The target is Immunity protein 26 from Pseudomonadota, possibly a single domain of it. Its site combines loops, helices and strands, with greasy side chains lying among charged ones.

Target sequence: MNGARVTKNGSSRRQAPRAGDVFAIPLRARGYGFGRLLYLDGRWRLAEFFACFRKTPEFSNDILEAHRAMPVHNIVTLPIESGDWPVVARNTDVSSIDLESLKFYRGLKGARSSVELNGTSEAITEQAAANMASSMPQFPEYISDVLFEKLDELGITNAD

Starting design, a 63-residue minibinder: MDFDNFEVDEDSVESMFEYLEYKAKDPGFNLESEIKYASKYIKKDLIEEAIKEAREIFKKYVE

Here is the predicted structure of the unmutated complex.
């Protein structure tokens, strides 16, 4: 029995994020949510987030079949790189995502625009912006907070 | 390694202000604590100016 290497490979703590990576997000010390990287190019590091909550950071295909808990967000990927948000699957198929249809807001209240990946931009109302994620990369605490709130609203955080 | 190569310098400071605006809605918002947290995602050569600007923008929420 050779269990010395069974504990995993710790040498990969910093991981290069790639489209198709599914990652686990520790939430409120109660379990894990899950996201998937869809697109990485320059300032864009886009992720989708699944409406599922698990006690362990283990991948299963039914995660990919869940509804989405919130709109696609541009994110800071540092916790994925560090392993704080461990990658639990790679090379999943993201080719069905219509990236060209994604819109994000930019700017301050009263002067907001929509922004698309191709650079298209249009002035928009605050009401329109309220249904969009920001085009700015979102910090990990914000992502964690919003994801947990959405999962909790759905009644799936196992709040027992 | 700290976070000193955020993709676009202007974006990281704008991200910080969006984050602070989000946190300012919470009861018990502590501006200095949140600035400390957010500053680890700001490029080194922008941190001092970003903090100064954040203090100016958000001091109105300390009333």
């Amino acid at each position: 029995m050779n269990g010395a290497r069974v504990t995993k490979n710790g040498s990969s703590r910093r991981q290069a994020p790639r489209a198709g990576d599914v990652f686990a997000i520790p939430l409120r010390a109660r379990g894990y949510g899950f996201g998937r990287l869809l697109y990485l190019d320059g300032r864009w590091r886009l992720a989708e987030f699944f409406a599922c909550f698990r006690k362990t950071p283990e991948f299963s295909n039914d995660i990919l079949e869940a509804h989405r808990a919130m709109p696609v967000h541009n994110i800071v990927t540092l916790p994925i790189e560090s392993g704080d948000w461990p990658v639990v699957a790679r090379n999943t198929d993201v080719s069905s995502i219509d990236l060209e249809s994604l819109k994000f807001y930019r700017g301050l209240k009263g002067a907001r625009s929509s922004v698309e990946l191709n650079g298209t931009s249009e002035a928009i109302t605050e009401q329109a912006a309220a249904n969009m994620a920001s085009s700015m990369p979102q910090f990990p605490e914000y992502i964690s907070d919003v994801l947990f709130e959405k999962l909790d609203e759905l009644g799936i955080t196992n709040a027992d | 390694m700290d976070f000193d190569n955020f993709e676009v310098d202007e974006d990281s400071v704008e991200s910080m202000f969006e984050y602070l605006e989000y946190k300012a809605k919470d009861p018990g918002f502590n501006l200095e604590s949140e600035i400390k947290y957010a500053s680890k995602y700001i490029k080194k050569d922008l941190i001092e100016e970003a903090i100064k600007e954040a203090r100016e923008i958000f001091k109105k929420y300390v009333e």

All the structures and binding outcomes here are computational estimates, and none has been measured.

## Positions 10 and 19

We begin with Glu10 to Lys and Tyr19 to Ile in the binder's first helix. Glu10 has no steady partner, while Tyr19 rests on target Phe139 and Glu141, hydrogen-bonding to the latter. Would you expect these edits to help engagement?

No, they should hinder it greatly, and the mutant cannot be placed reliably. Losing the ring may matter, but the edits are not separated.

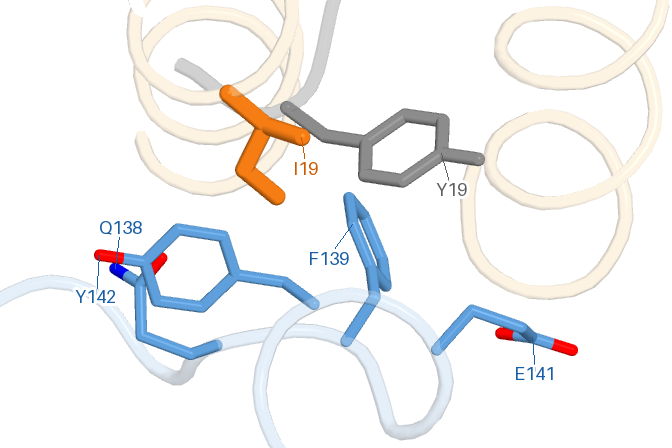
Tyr19 to Ile near target Phe139 and Glu141, with the old side chain gray, the new one orange and target residues blue. Only one of the repeated predictions is pictured each time, with dashes for its possible hydrogen bonds; the discussion ignores those that don't recur across predictions.

## Position 22

Tyr22 to Arg replaces a binder ring that lies against target Tyr142 and Asp145 and hydrogen-bonds to Asp145. What would you expect?

Expect weaker binding, likely. Arg22 keeps Tyr142 and hydrogen-bonds to target Gln138, but the pose shifts, costing binder Tyr19 its hydrogen bond and Lys23 its salt bridges. The rigid ring probably helps position the helix.

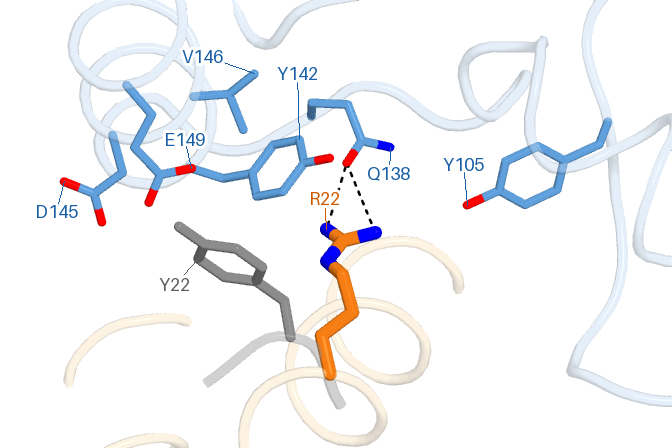
Tyr22 to Arg, with target Gln138, Tyr142 and Asp145.

## Position 19

Tyr19 to Phe removes the binder hydroxyl that bonds to target Glu141, keeping the ring beside Phe139. Is binding left better or worse than in the current lead, still our starting design?

Better, by prediction, and Phe19 is carried forward. It contacts target Phe139, Glu141 and now Tyr142, suggesting that nonpolar packing is worth more here than the hydrogen bond.

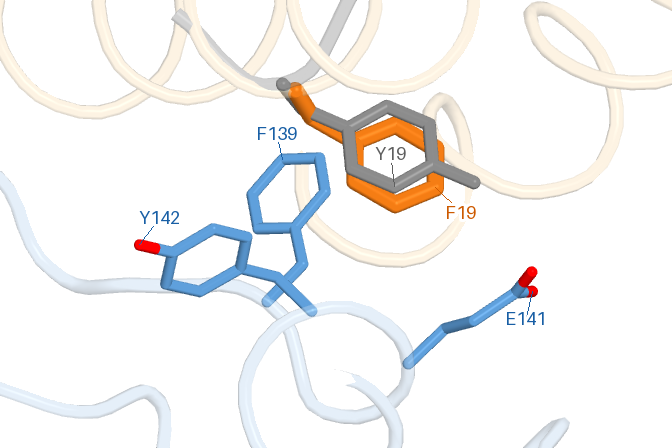
Tyr19 to Phe among target Phe139, Glu141 and Tyr142.

## Position 15

Binder Ser15 hydrogen-bonds to the backbone of target Pro137 and touches Phe139. Is Ser15 to Ala expected to enhance or reduce affinity?

It is expected to reduce it. Ala15 still meets Phe139, but binder Met16 no longer does. The missing hydroxyl, and with it the backbone bond, is the likely cost.

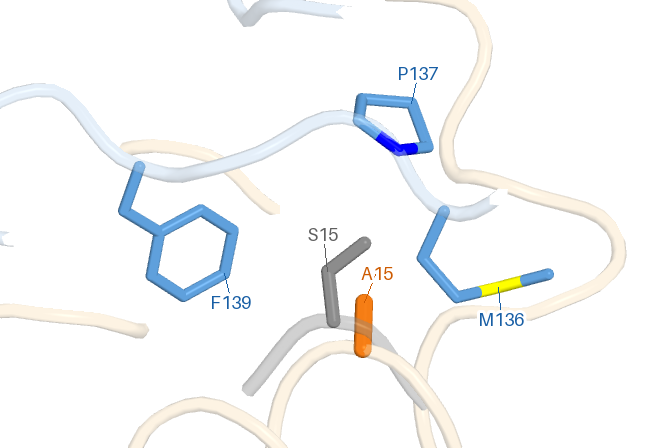
Ser15 to Ala beside target Pro137 and Phe139.

## Positions 15 and 34

Consider Ser15 to Asn with Glu34 to Gln. The binder's serine bonds to target Pro137, and its glutamate, in the second helix, sits near the like-charged target Glu141. Should this help?

No, it should hinder engagement severely, and no dependable pose emerges. Asparagine may crowd position 15, outweighing any relief of repulsion, but neither edit is isolated.

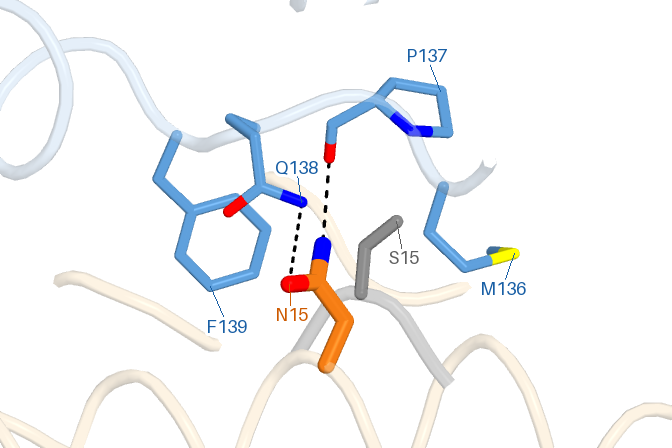
Ser15 to Asn near target Pro137 and Phe139.

## Positions 15 and 18

Now Ser15 to Ala accompanies Glu18 to Lys. Binder Ser15 bonds to target Pro137, while Glu18 hydrogen-bonds to target Ser134 and Gln138 and leans on Met136. What would you expect of this pair?

Expect much weaker binding, probably, with the pose left uncertain. Ala15 alone costs less, which implicates Lys18: it cannot accept hydrogen bonds as glutamate does.

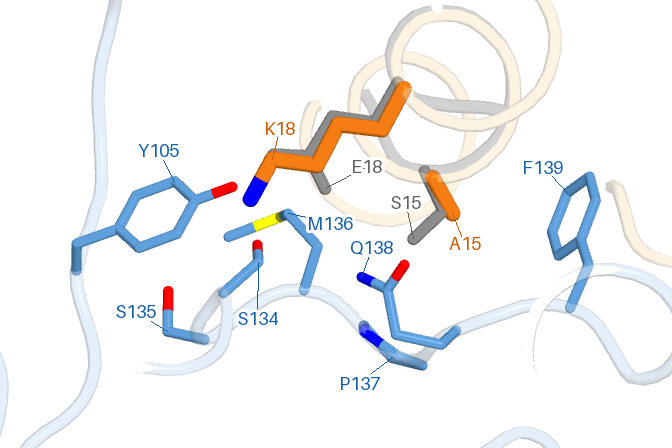
Glu18 to Lys and Ser15 to Ala, laid onto the earlier design's pose, with target Ser134, Met136, Pro137 and Gln138.

## Positions 34 and 37

Take Glu34 to Asp and Tyr37 to Lys. Binder Glu34 lies near target Glu141, and Tyr37 covers Phe139 and Glu141, bonding to the latter's backbone. Better or worse than the current lead?

Far worse, in the prediction. Asp34 has no steady contact, Lys37 only grazes Glu141, and the binder shifts. Its Lys40 takes over Lys23's salt bridge to Glu141, which seemingly cannot make up for the lost contacts.

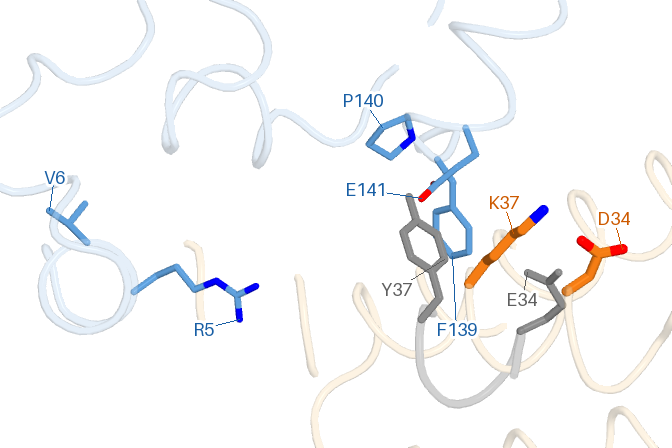
Tyr37 to Lys and Glu34 to Asp near target Phe139 and Glu141.

## Positions 7 and 15

Here Glu7 to Val joins Ser15 to Ala. In the current lead, Glu7 of the opening loop has no steady partner, and Ser15 bonds to target Pro137. Is the pair expected to enhance or reduce affinity?

It is expected to enhance it, and both edits are kept. Val7 just brushes target Leu78, and Ala15 meets Phe139. Binder Glu14 gains a backbone bond to target Gly107, while Phe17 and Ile57 reach target Leu108. Since Ala15 alone hurts, valine appears responsible, though its slight contact hardly explains why.

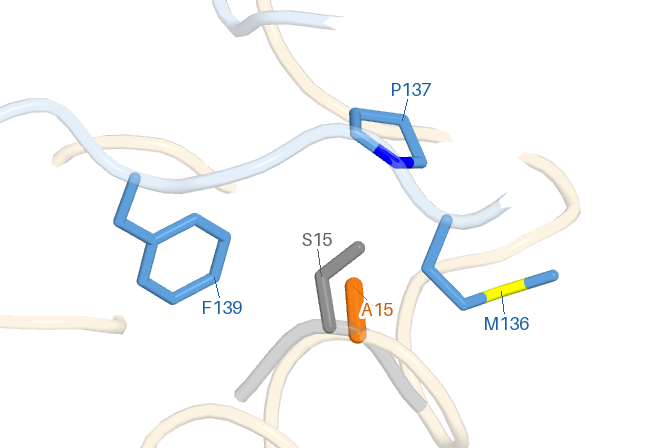
Ser15 to Ala with target Met136, Pro137 and Phe139.

## Position 18

Glu18 to Asp shortens the binder side chain that reaches target Ser134, Gln138 and Met136. Would you expect that to help?

No, it should hinder engagement greatly. Asp18 retains only the bond to Ser134. The charge is unchanged, so reach appears essential.

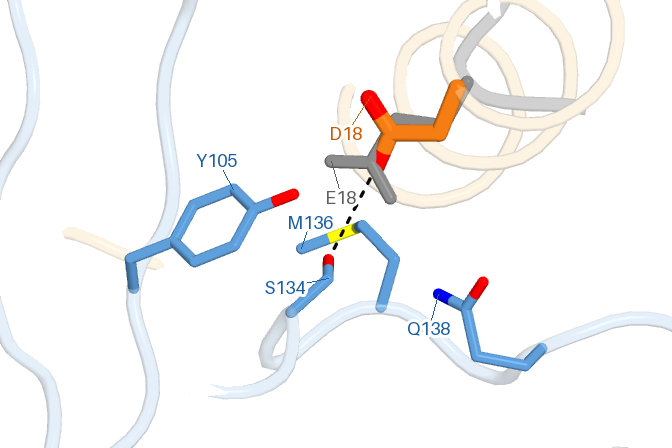
Glu18 to Asp facing target Ser134, Met136 and Gln138.

## Positions 3 and 19

Next come Phe3 to Glu and Phe19 to Tyr. Binder Phe3 skims target Arg14, and Phe19 lies against Phe139 and Glu141. What would you expect?

Expect weaker binding, likely. Glu3 finds no steady partner, and Tyr19 keeps Phe139 and hydrogen-bonds to Glu141. This fits the earlier preference for Phe19, although Glu3 may share the cost.

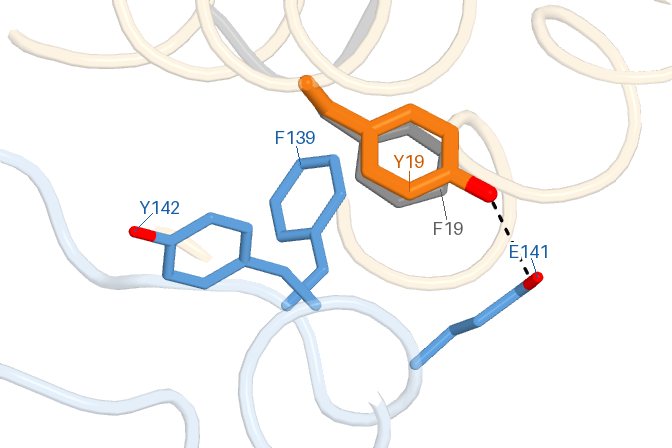
Phe19 to Tyr beside target Phe139 and Glu141.

## Position 23

Lys23 to Arg alters the binder residue that forms a salt bridge with target Glu141. Does this leave binding better or worse than in the current lead?

Worse, as modelled. Arg23 makes only glancing contact with target Asp145, and the binder's bonds to Glu141 rearrange. Arginine's broader tip perhaps fits the bridge poorly.

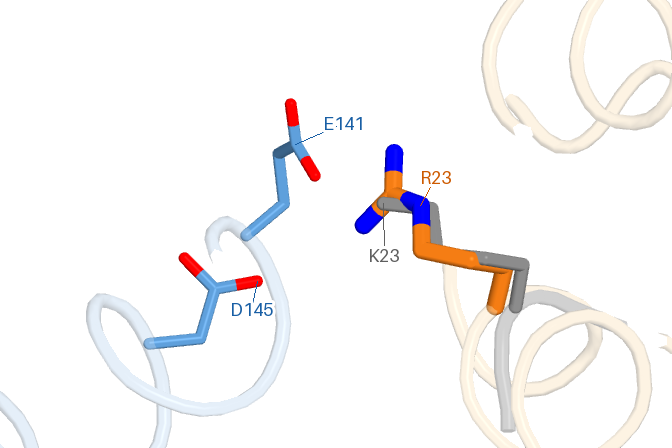
Lys23 to Arg with target Glu141 and Asp145.

## Position 37

Binder Tyr37 covers target Phe139 and Glu141 and bonds to the Glu141 backbone. Is Tyr37 to Phe expected to enhance or reduce affinity?

The expectation is a reduction. Phe37 touches only Glu141, the pose shifts, and binder Lys23 loses its salt bridge. Unlike the hydroxyl at position 19, this one seems to serve as an anchor.

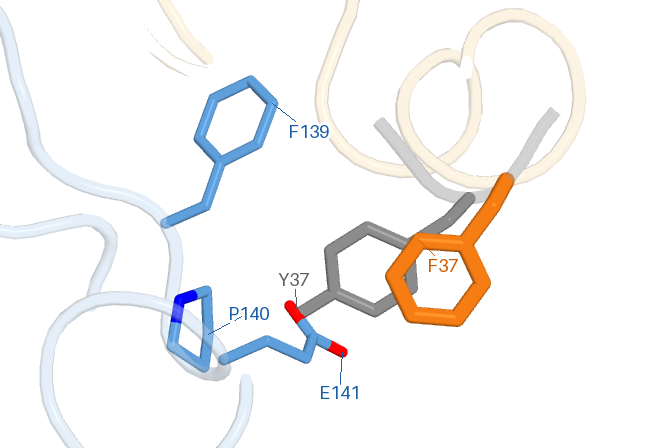
Tyr37 to Phe near target Phe139 and Glu141.

## Positions 5 and 8

In the binder's opening loop, take Asn5 to Ala and Val8 to Pro. Asn5 makes a backbone hydrogen bond with target Arg45, and Val8 touches Pro137. Would you expect these edits to help?

Yes, they should, and both enter the current lead. Ala5 meets target Leu78, and Pro8 nestles against Arg43, Arg45 and Pro137. Binder Asp4 and Phe6 gain backbone bonds to Arg45, and Val7 reaches target Phe139. Proline may stiffen the loop into a useful shape, though credit cannot be divided.

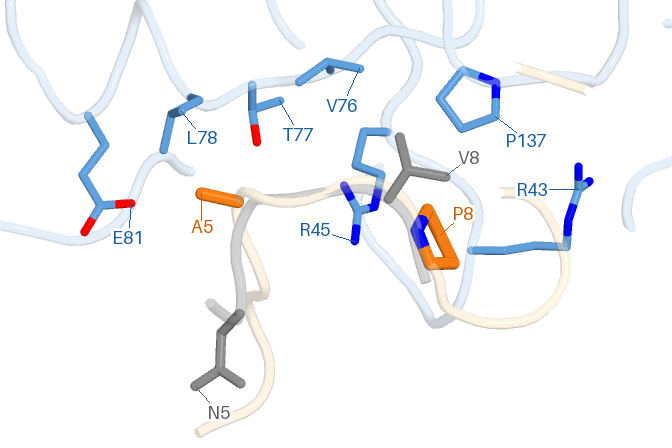
Val8 to Pro and Asn5 to Ala with target Arg43, Arg45, Leu78 and Pro137.

## Positions 5 and 18

Suppose we apply Ala5 to Glu and Glu18 to Leu. Binder Ala5 rests on target Leu78, and Glu18 engages Ser134, Gln138 and Met136. What would you expect?

Expect much weaker binding, probably. Glu5 has no steady contact, Leu18 keeps only Met136, and the loop's backbone bonds to target Arg45 vanish. Charge beside a leucine and lost hydrogen bonds at position 18 could both contribute.

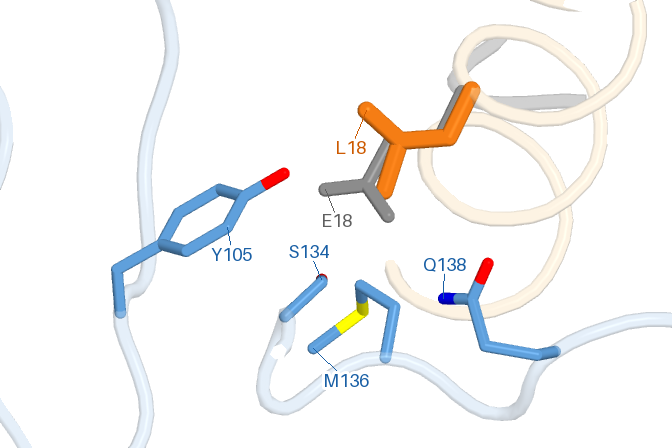
Glu18 to Leu by target Ser134, Met136 and Gln138.

## Positions 2 and 26

Asp2 to Asn and Asp26 to Lys change two binder loop residues without steady target contacts. Better or worse than the current lead?

Neither; predicted binding looks about equal, so the edits are not kept. Asn2 stays unengaged, while Lys26 forms a salt bridge with target Glu149. Such a peripheral bridge may be too exposed to water to add much.

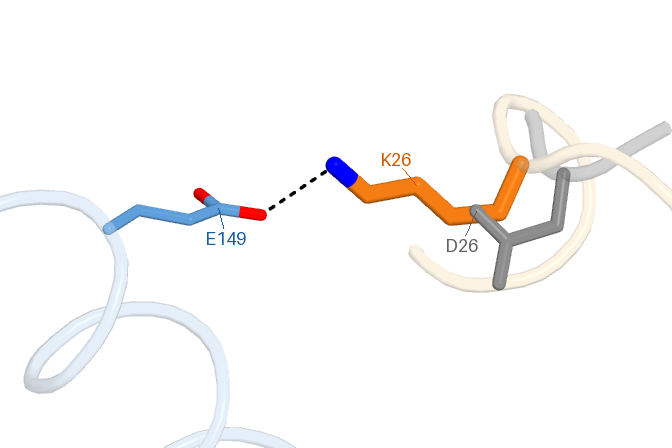
Asp26 to Lys with target Glu149.

## Positions 6 and 15

Consider Phe6 to Lys with Ala15 to Asn. Binder Phe6 lies on target Leu78 and makes a backbone bond to Arg45, while Ala15 touches Phe139. Are these edits expected to enhance or reduce affinity?

They are expected to reduce it sharply. Lys6 has no steady contact. Asn15 touches target Met136 and Phe139 and bonds to the Pro137 backbone, but binder Pro8 and Asp11 lose Pro137, and Glu18 loses target Gln138. Both a loosened loop and crowding are plausible.

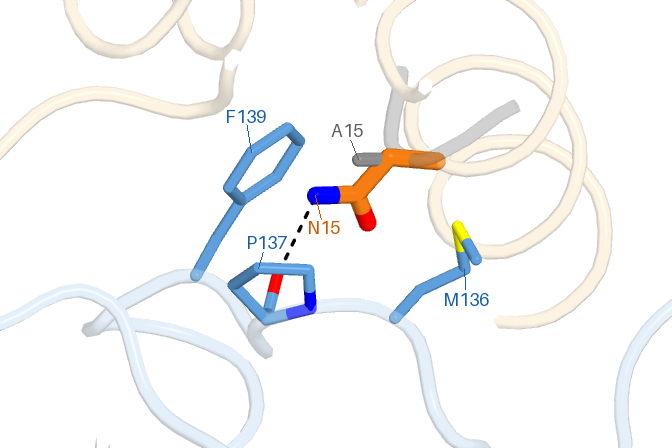
Ala15 to Asn among target Met136, Pro137 and Phe139.

## What the target wants

The best design carries Asn5 to Ala, Glu7 to Val, Val8 to Pro, Ser15 to Ala and Tyr19 to Phe. Its predicted binding is far better than the start's, with a confidently modelled interface.

Final sequence: MDFDAFVPDEDSVEAMFEFLEYKAKDPGFNLESEIKYASKYIKKDLIEEAIKEAREIFKKYVE

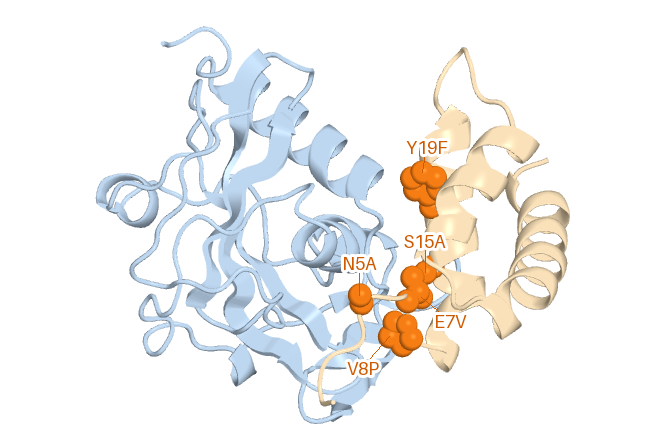
The final complex, with the target pale blue, the binder pale orange and side chains that differ from the start as orange spheres.

The predictions favor nonpolar contact around target Phe139, supplied by binder Val7, Phe19, Tyr37 and a small residue at 15, where serine beats alanine when compared alone. They also favor a largely nonpolar opening loop, with Ala5 and Phe6 on target Leu78, Pro8 against Pro137, and backbone bonds to Arg45.

Polar contacts appear to need exact geometry: binder Glu18 reaching target Ser134 and Gln138, Tyr22 bonding to Asp145, Lys23 pairing with Glu141, and Tyr37's hydroxyl meeting the Glu141 backbone. The predictions argue against even conservative swaps at 18, 23 and 37, and against arginine at 22. Less certainly, since those edits come in pairs, they discourage asparagine at 15 and new charges at 3, 5 and 6.